# Fitting a minibinder to a monooxygenase surface

A surface that mixes nonpolar and polar groups sets a binder two tasks: to cover the nonpolar side chains closely, and to replace the water around the polar ones with suitable partners. This site, on an antibiotic biosynthesis monooxygenase from Iodobacter ciconiae, poses both. Its strands present methionine, isoleucine and valine, bordered by helices bearing polar and charged groups. All structures and outcomes here are computed, and none rests on a binding measurement.

Target sequence: MVGPVSPPPSNSNKHRPHTMSMYIFATLESLPHTVEEVRAVLRNMAVSSRQEPGCLHYQLLQSAEQPTLLHVFEEYKDAESISAHQASPHYQNYRQIISDKLARQPSVTIMTSLLTDRSGH

Starting binder sequence: MELLTPAQRRRIEREAREYAESGKDDLRALLDLVRRKFRRVIDQYTDPEEREEFIQQLNETAVVVHVKYVGAV

The 73-residue binder lays helix 3 against target Met22, Ile82, Val108 and Ile110. Helix 2 meets target Glu80, Ile82 and Ser83, and the C-terminal tail reaches target Tyr94. Each design is made from the current lead, initially this starting binder, and compared with it. Edits always refer to binder residues.

## Asp25Val, Glu49Asp and Glu53Ile

Predicted binding after these edits is worse than that of the starting binder, which stays the lead. Valine at loop position 25 cannot keep the salt bridge to target Arg95. On helix 3, Asp49 only grazes target His15, while Ile53 settles against target Pro17. The lost charge pair is a plausible cause, though it is not tested alone.

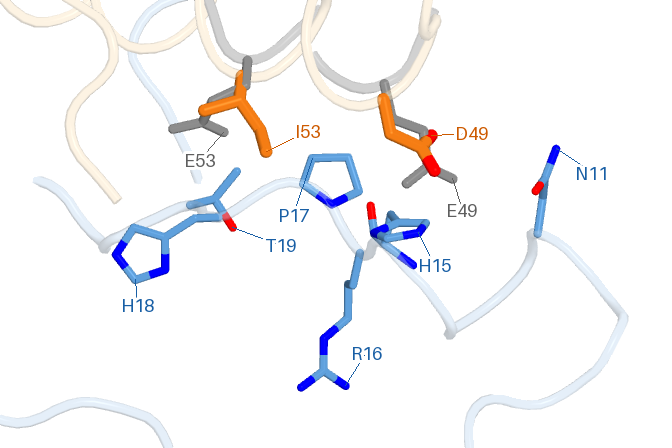
Glu49Asp and Glu53Ile near target His15, Arg16, Pro17 and His18, with old side chains gray, new ones orange and target residues blue. The close-ups each come from a single predicted structure, whose polar contacts are dashed; the text follows the consensus of the predictions, so the two can differ.

## Val67Ile

With Val67Ile, recognition of the target is predicted to improve. This helix 3 position rests on target Val108 and Ile110 before and after, and binder Val73 gains contact with target Leu28. Isoleucine keeps valine's β-branch and adds a carbon, which probably fills the nonpolar patch more completely. This design becomes the current lead.

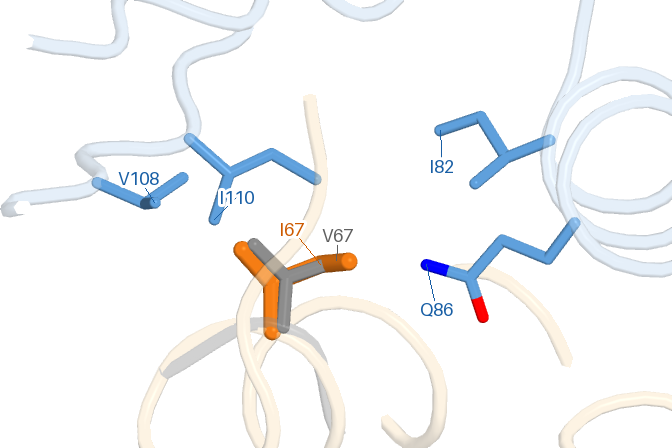
Val67Ile beside target Ile82, Val108 and Ile110.

## Glu49Asp and Ile67Leu

Against the target, this pair makes for a worse predicted binder and is not kept. Asp49 loses the glutamate's contacts with target His15 and Arg16. Leu67 keeps target Ile110 but trades Val108 for Ile24 and Ile82, and binder Val64 loses its own contact with Ile110. Moving the side chain's branch point may unsettle the packing.

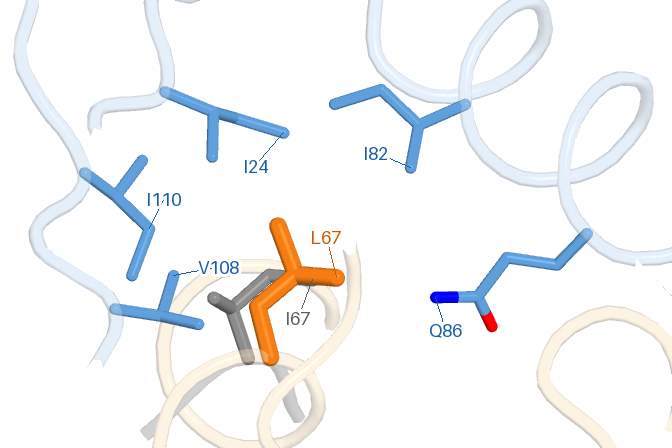
Ile67Leu among target Ile24, Ile82, Val108 and Ile110.

## Glu52Phe

Modelled binding after Glu52Phe is worse than that of the current lead, which stands. The glutamate, on helix 3, has no persistent target partner, whereas the phenylalanine lies against target Thr19. The contacts do not explain the decline, but a small polar loop residue may offer an aromatic ring little cover.

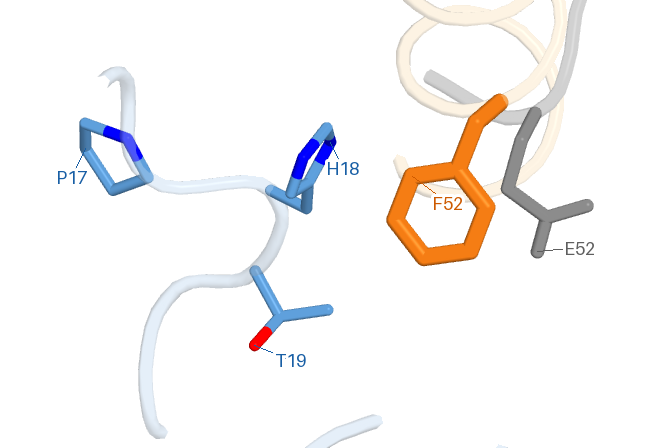
Glu52Phe near target Pro17, His18 and Thr19.

## Glu49Asp

Should Glu49Asp be made alone, recognition is expected to continue essentially unaltered, so the lead stays. The shorter acid gives up target His15 and Arg16, including a hydrogen bond to the Arg16 backbone, and meets Pro17 instead. Those contacts seem dispensable, which points to Ile67Leu as the costly edit in the earlier pair.

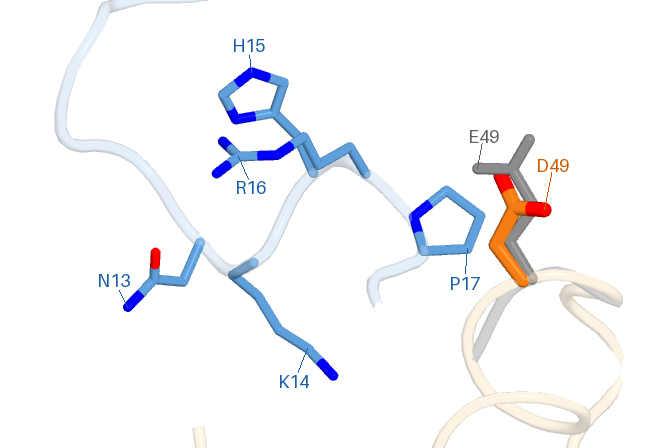
Glu49Asp beside target His15, Arg16 and Pro17.

## Tyr19Phe, Gln56Ala and Ala72Val

These edits make for a binder of about unchanged predicted strength and are not adopted. Position 19, on helix 1, stays clear of the target, and Ala56, on helix 3, loses target Thr19. In the tail, valine turns alanine's glancing contact with target Tyr91 into packing. The pose shifts, so that target Gln86 bonds to the binder backbone at Asp25 and Leu27 instead of Gly71. Gains and losses may cancel.

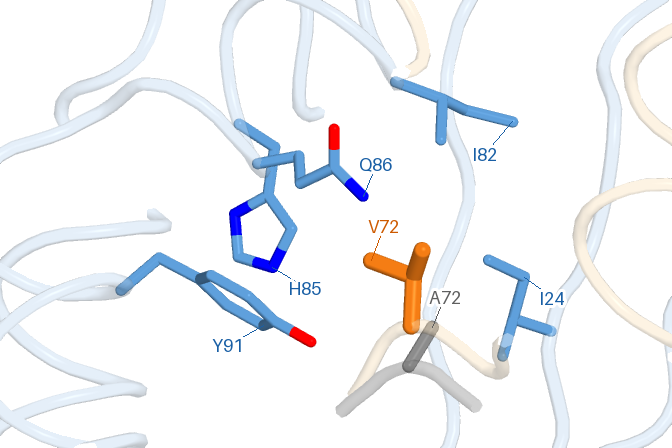
Ala72Val near target Ile24, Gln86 and Tyr91.

## Glu60Asp and Ala72Tyr

Computed binding after this pair is worse than that of the current lead, and both edits are dropped. Asp60, on helix 3, still touches target Met22. Tyr72 reaches target Tyr94, Arg95, Ile98 and Pro106, but binder Val73 changes partners and Gly71 loses its bond to target Gln86. The ring may make its contacts at the expense of the tail's fit, although the shorter acid could also contribute.

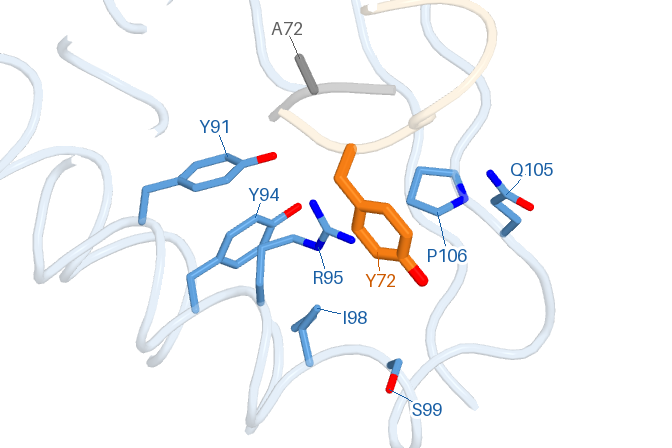
Ala72Tyr among target Tyr94, Arg95, Ile98 and Pro106.

## His66Phe

With His66Phe, recognition is predicted to deteriorate sharply, and the lead stays. The histidine, on helix 3, forms a hydrogen bond to target Gln86. Phenylalanine lies against the same residue but has no ring nitrogen to bond with it. The pose shifts, and Gln86 exchanges the binder's Gly71 backbone for that of Asp25 and Leu27. These new bonds apparently cannot replace the histidine's.

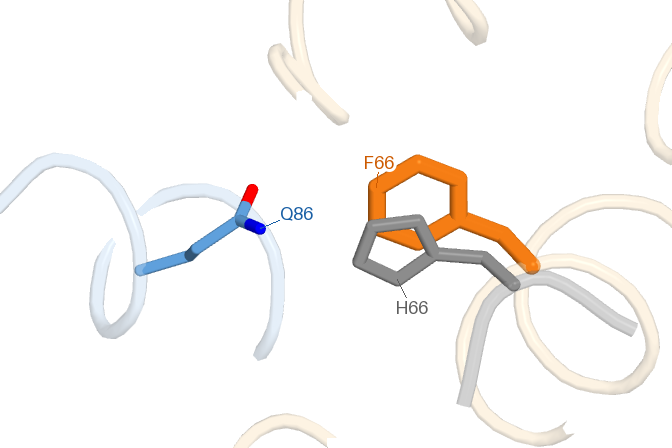
His66Phe beside target Gln86.

## Leu27Asn, Val63Phe and Val64Trp

Together these make for a far worse predicted binder, which is set aside. In the lead, Leu27 on helix 2 covers target Ile82 and Ser83, while the helix 3 valines meet target Met22, Ala79, Ile82 and Ile110. The variant cannot be placed reliably, so its contacts are unknown. Two large rings could crowd the interface, and asparagine is a poor cover for isoleucine.

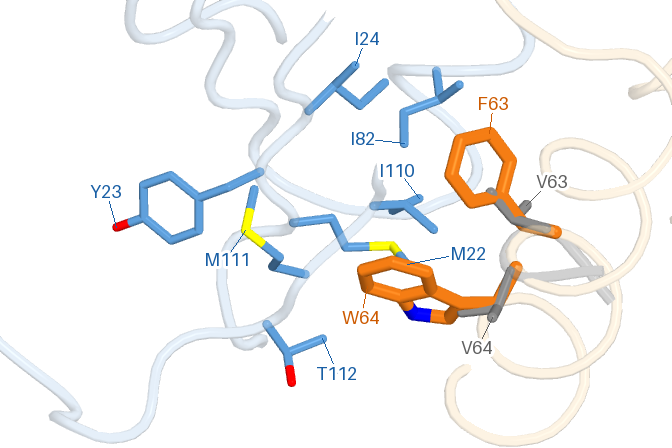
Val63Phe and Val64Trp laid onto the lead's pose, near target Met22, Ile82 and Ile110.

## Glu49Tyr and Ala72Glu

Predicted binding after these edits is far worse than that of the current lead, and neither is kept. Tyr49 exchanges target His15 and Arg16 for Pro17, much as the tolerated aspartate does. Glu72 only brushes target Gln86, Tyr91 and Val108, and binder Gly71 loses its bond to Gln86. A carboxylate with no charged partner is the likelier liability, though neither edit is isolated.

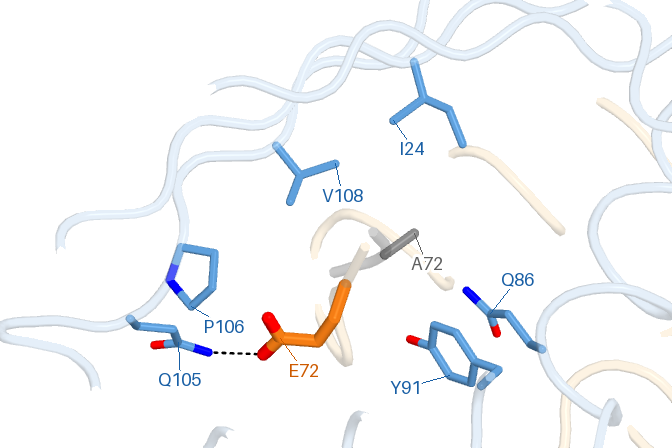
Ala72Glu near target Gln86, Tyr91 and Val108.

## Val64Trp and Val73Tyr

Should both edits be made, recognition is expected to deteriorate greatly, so the lead stands. Trp64 keeps contact with target Ile110. Tyr73, at the tail's tip, keeps target Tyr94 and Pro106 but trades target Leu28 and Val72 for Ala26 and Val108, and loses the backbone hydrogen bond to target His85. Binder Asp25 also loses its salt bridge. Either ring may be too bulky.

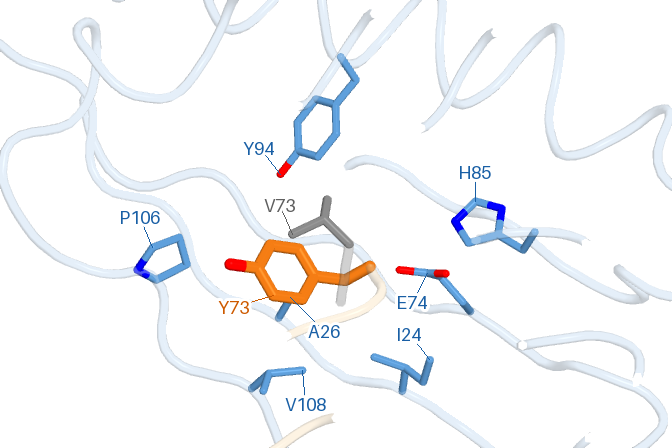
Val73Tyr among target Ala26, His85, Tyr94, Pro106 and Val108.

## Glu60Arg and Ala72Val

Against the target, this pair makes for a better predicted binder and becomes the current lead. Arg60 adds target Met20 to its Met22 contact, plausibly through its long aliphatic stem, and binder Val72 packs against target Tyr91. Target Gln86 again switches from the binder's Gly71 backbone to that of Asp25 and Leu27, and the salt bridge to target Arg95 lapses. Ala72Val gave no net gain in other company, which hints at a role for arginine without isolating it.

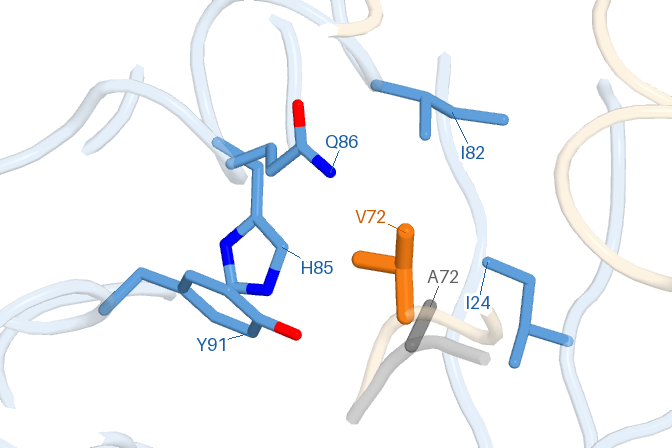
Ala72Val beside target Ile24, Gln86 and Tyr91.

## Glu13Gln

Modelled binding after Glu13Gln is on par with that of the current lead, which is retained. Neither side chain makes lasting contact with the target from helix 1. Binder Asp25 regains its salt bridge to target Arg95 without evident benefit.

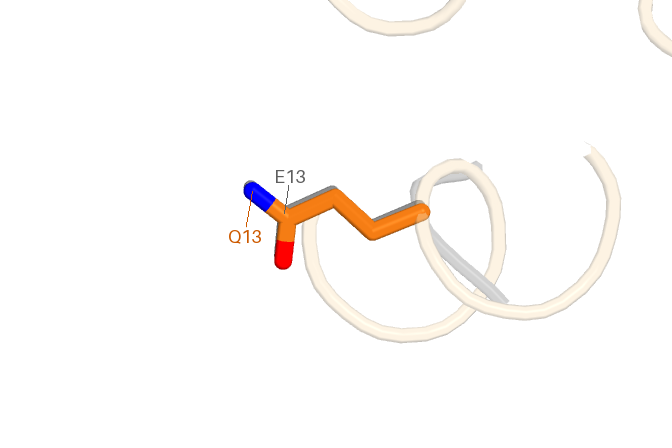
Glu13Gln, with no target residue close enough to be drawn.

## Val70Thr

With Val70Thr, recognition is predicted to deteriorate markedly, and the edit is discarded. The valine, late in helix 3, only skims target Gln86, and the threonine skims Gln105. Yet the pose shifts: binder Asp25 and Leu27 lose their bonds to Gln86, and Val63 leaves target Met22 for Ile82. Replacing a methyl with a hydroxyl may disturb the binder's own packing and so move its contact residues.

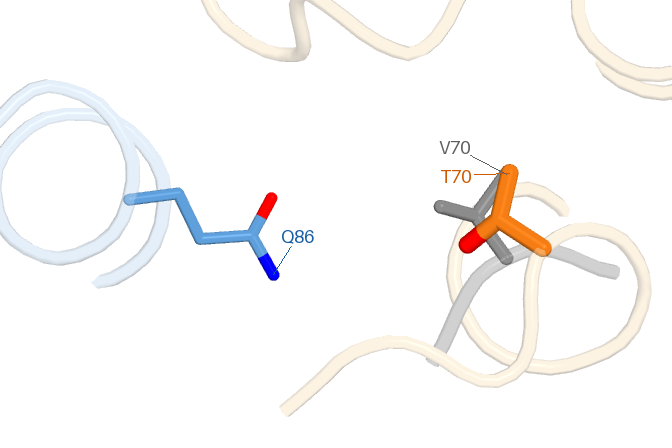
Val70Thr near target Gln86.

## Arg40Pro, Gln56Ala and Tyr69Arg

These edits make for a far worse predicted binder and are not carried forward. Ala56 loses the glutamine's contact with target His18, while positions 40 and 69 have no steady partners before or after. The contacts explain little, since Gln56Ala appeared earlier in a tolerated combination. Proline may distort helix 2, or Tyr69 may support helix 3 from within the binder.

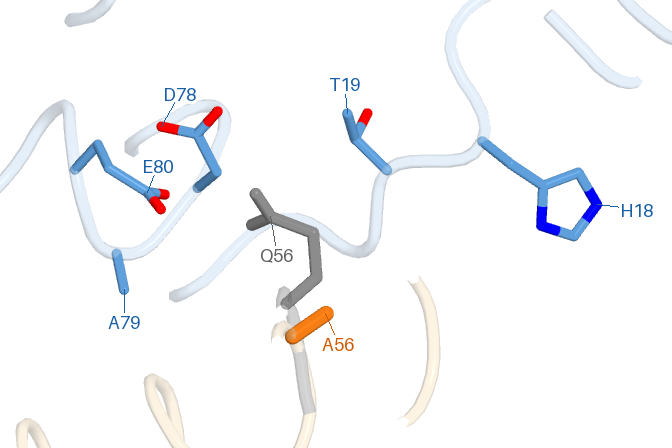
Gln56Ala near target His18 and Thr19.

## Met1Gln, Leu4Ile and Val63Ala

Computed binding after these edits is better than that of the current lead, and all are kept. Positions 1 and 4, in the N-terminal loop, stay off the target. Ala63 only grazes target Met22 and Ala79, where valine packed. Meanwhile, binder Arg28 gains a salt bridge to target Glu80 and a hydrogen bond to Ser83, and binder Asp25 pairs with target Arg95 again. The smaller residue may let helix 2 settle closer, though its effect is not isolated.

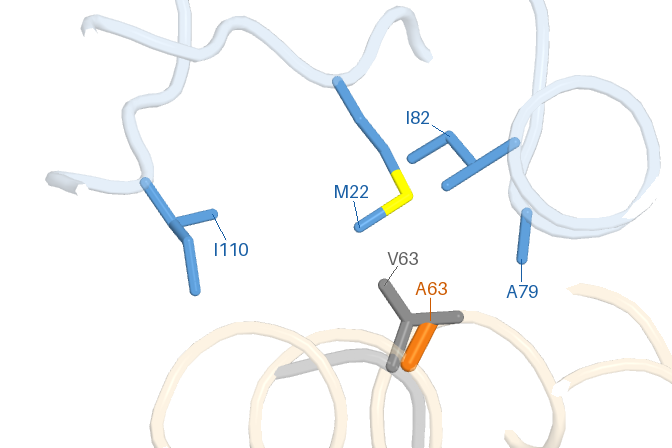
Val63Ala beside target Met22, Ala79 and Ile82.

## What this target wants

The best design overall carries Met1Gln, Leu4Ile, Glu60Arg, Val63Ala, Val67Ile and Ala72Val. It is predicted to bind far better than the starting binder, with a confidently modelled interface.

Final binder sequence: QELITPAQRRRIEREAREYAESGKDDLRALLDLVRRKFRRVIDQYTDPEEREEFIQQLNRTAAVVHIKYVGVV

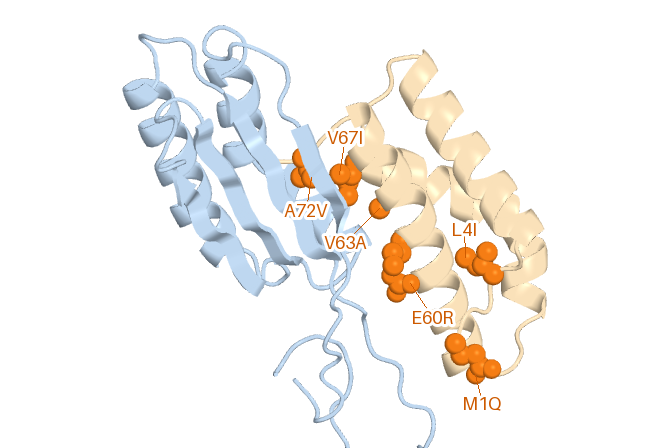
The final complex, with the target pale blue, the binder pale orange and side chains that differ from the start as orange spheres.

The predictions favor compact aliphatic side chains over the nonpolar center. Binder position 67 prefers isoleucine to valine, and apparently to leucine, and ends up against target Ile82 and Ile110. It is accompanied by valine at 64, a small residue at 63, and arginine at 60 across target Met20 and Met22. In the tail, valines suit 72 and 73, the latter resting on target Leu28, Tyr94 and Pro106 while its backbone bonds to target Tyr58, His85 and Tyr91.

At the polar border, the predictions favor a hydrogen-bonding histidine at 66 for target Gln86. The best model also pairs binder Arg28 with target Glu80 and Ser83, and binder Asp25 with target Arg95, although that last bridge comes and goes. Binder Leu27 and Leu31 cover the same target helix as Arg28, and position 70 is best left nonpolar.

The predictions disfavor phenylalanine at 52 or 66 and threonine at 70. With less certainty, because the edits came in groups, they also disfavor aromatic rings at 63, 64, 72 and 73, an acid at 72, and proline in helix 2.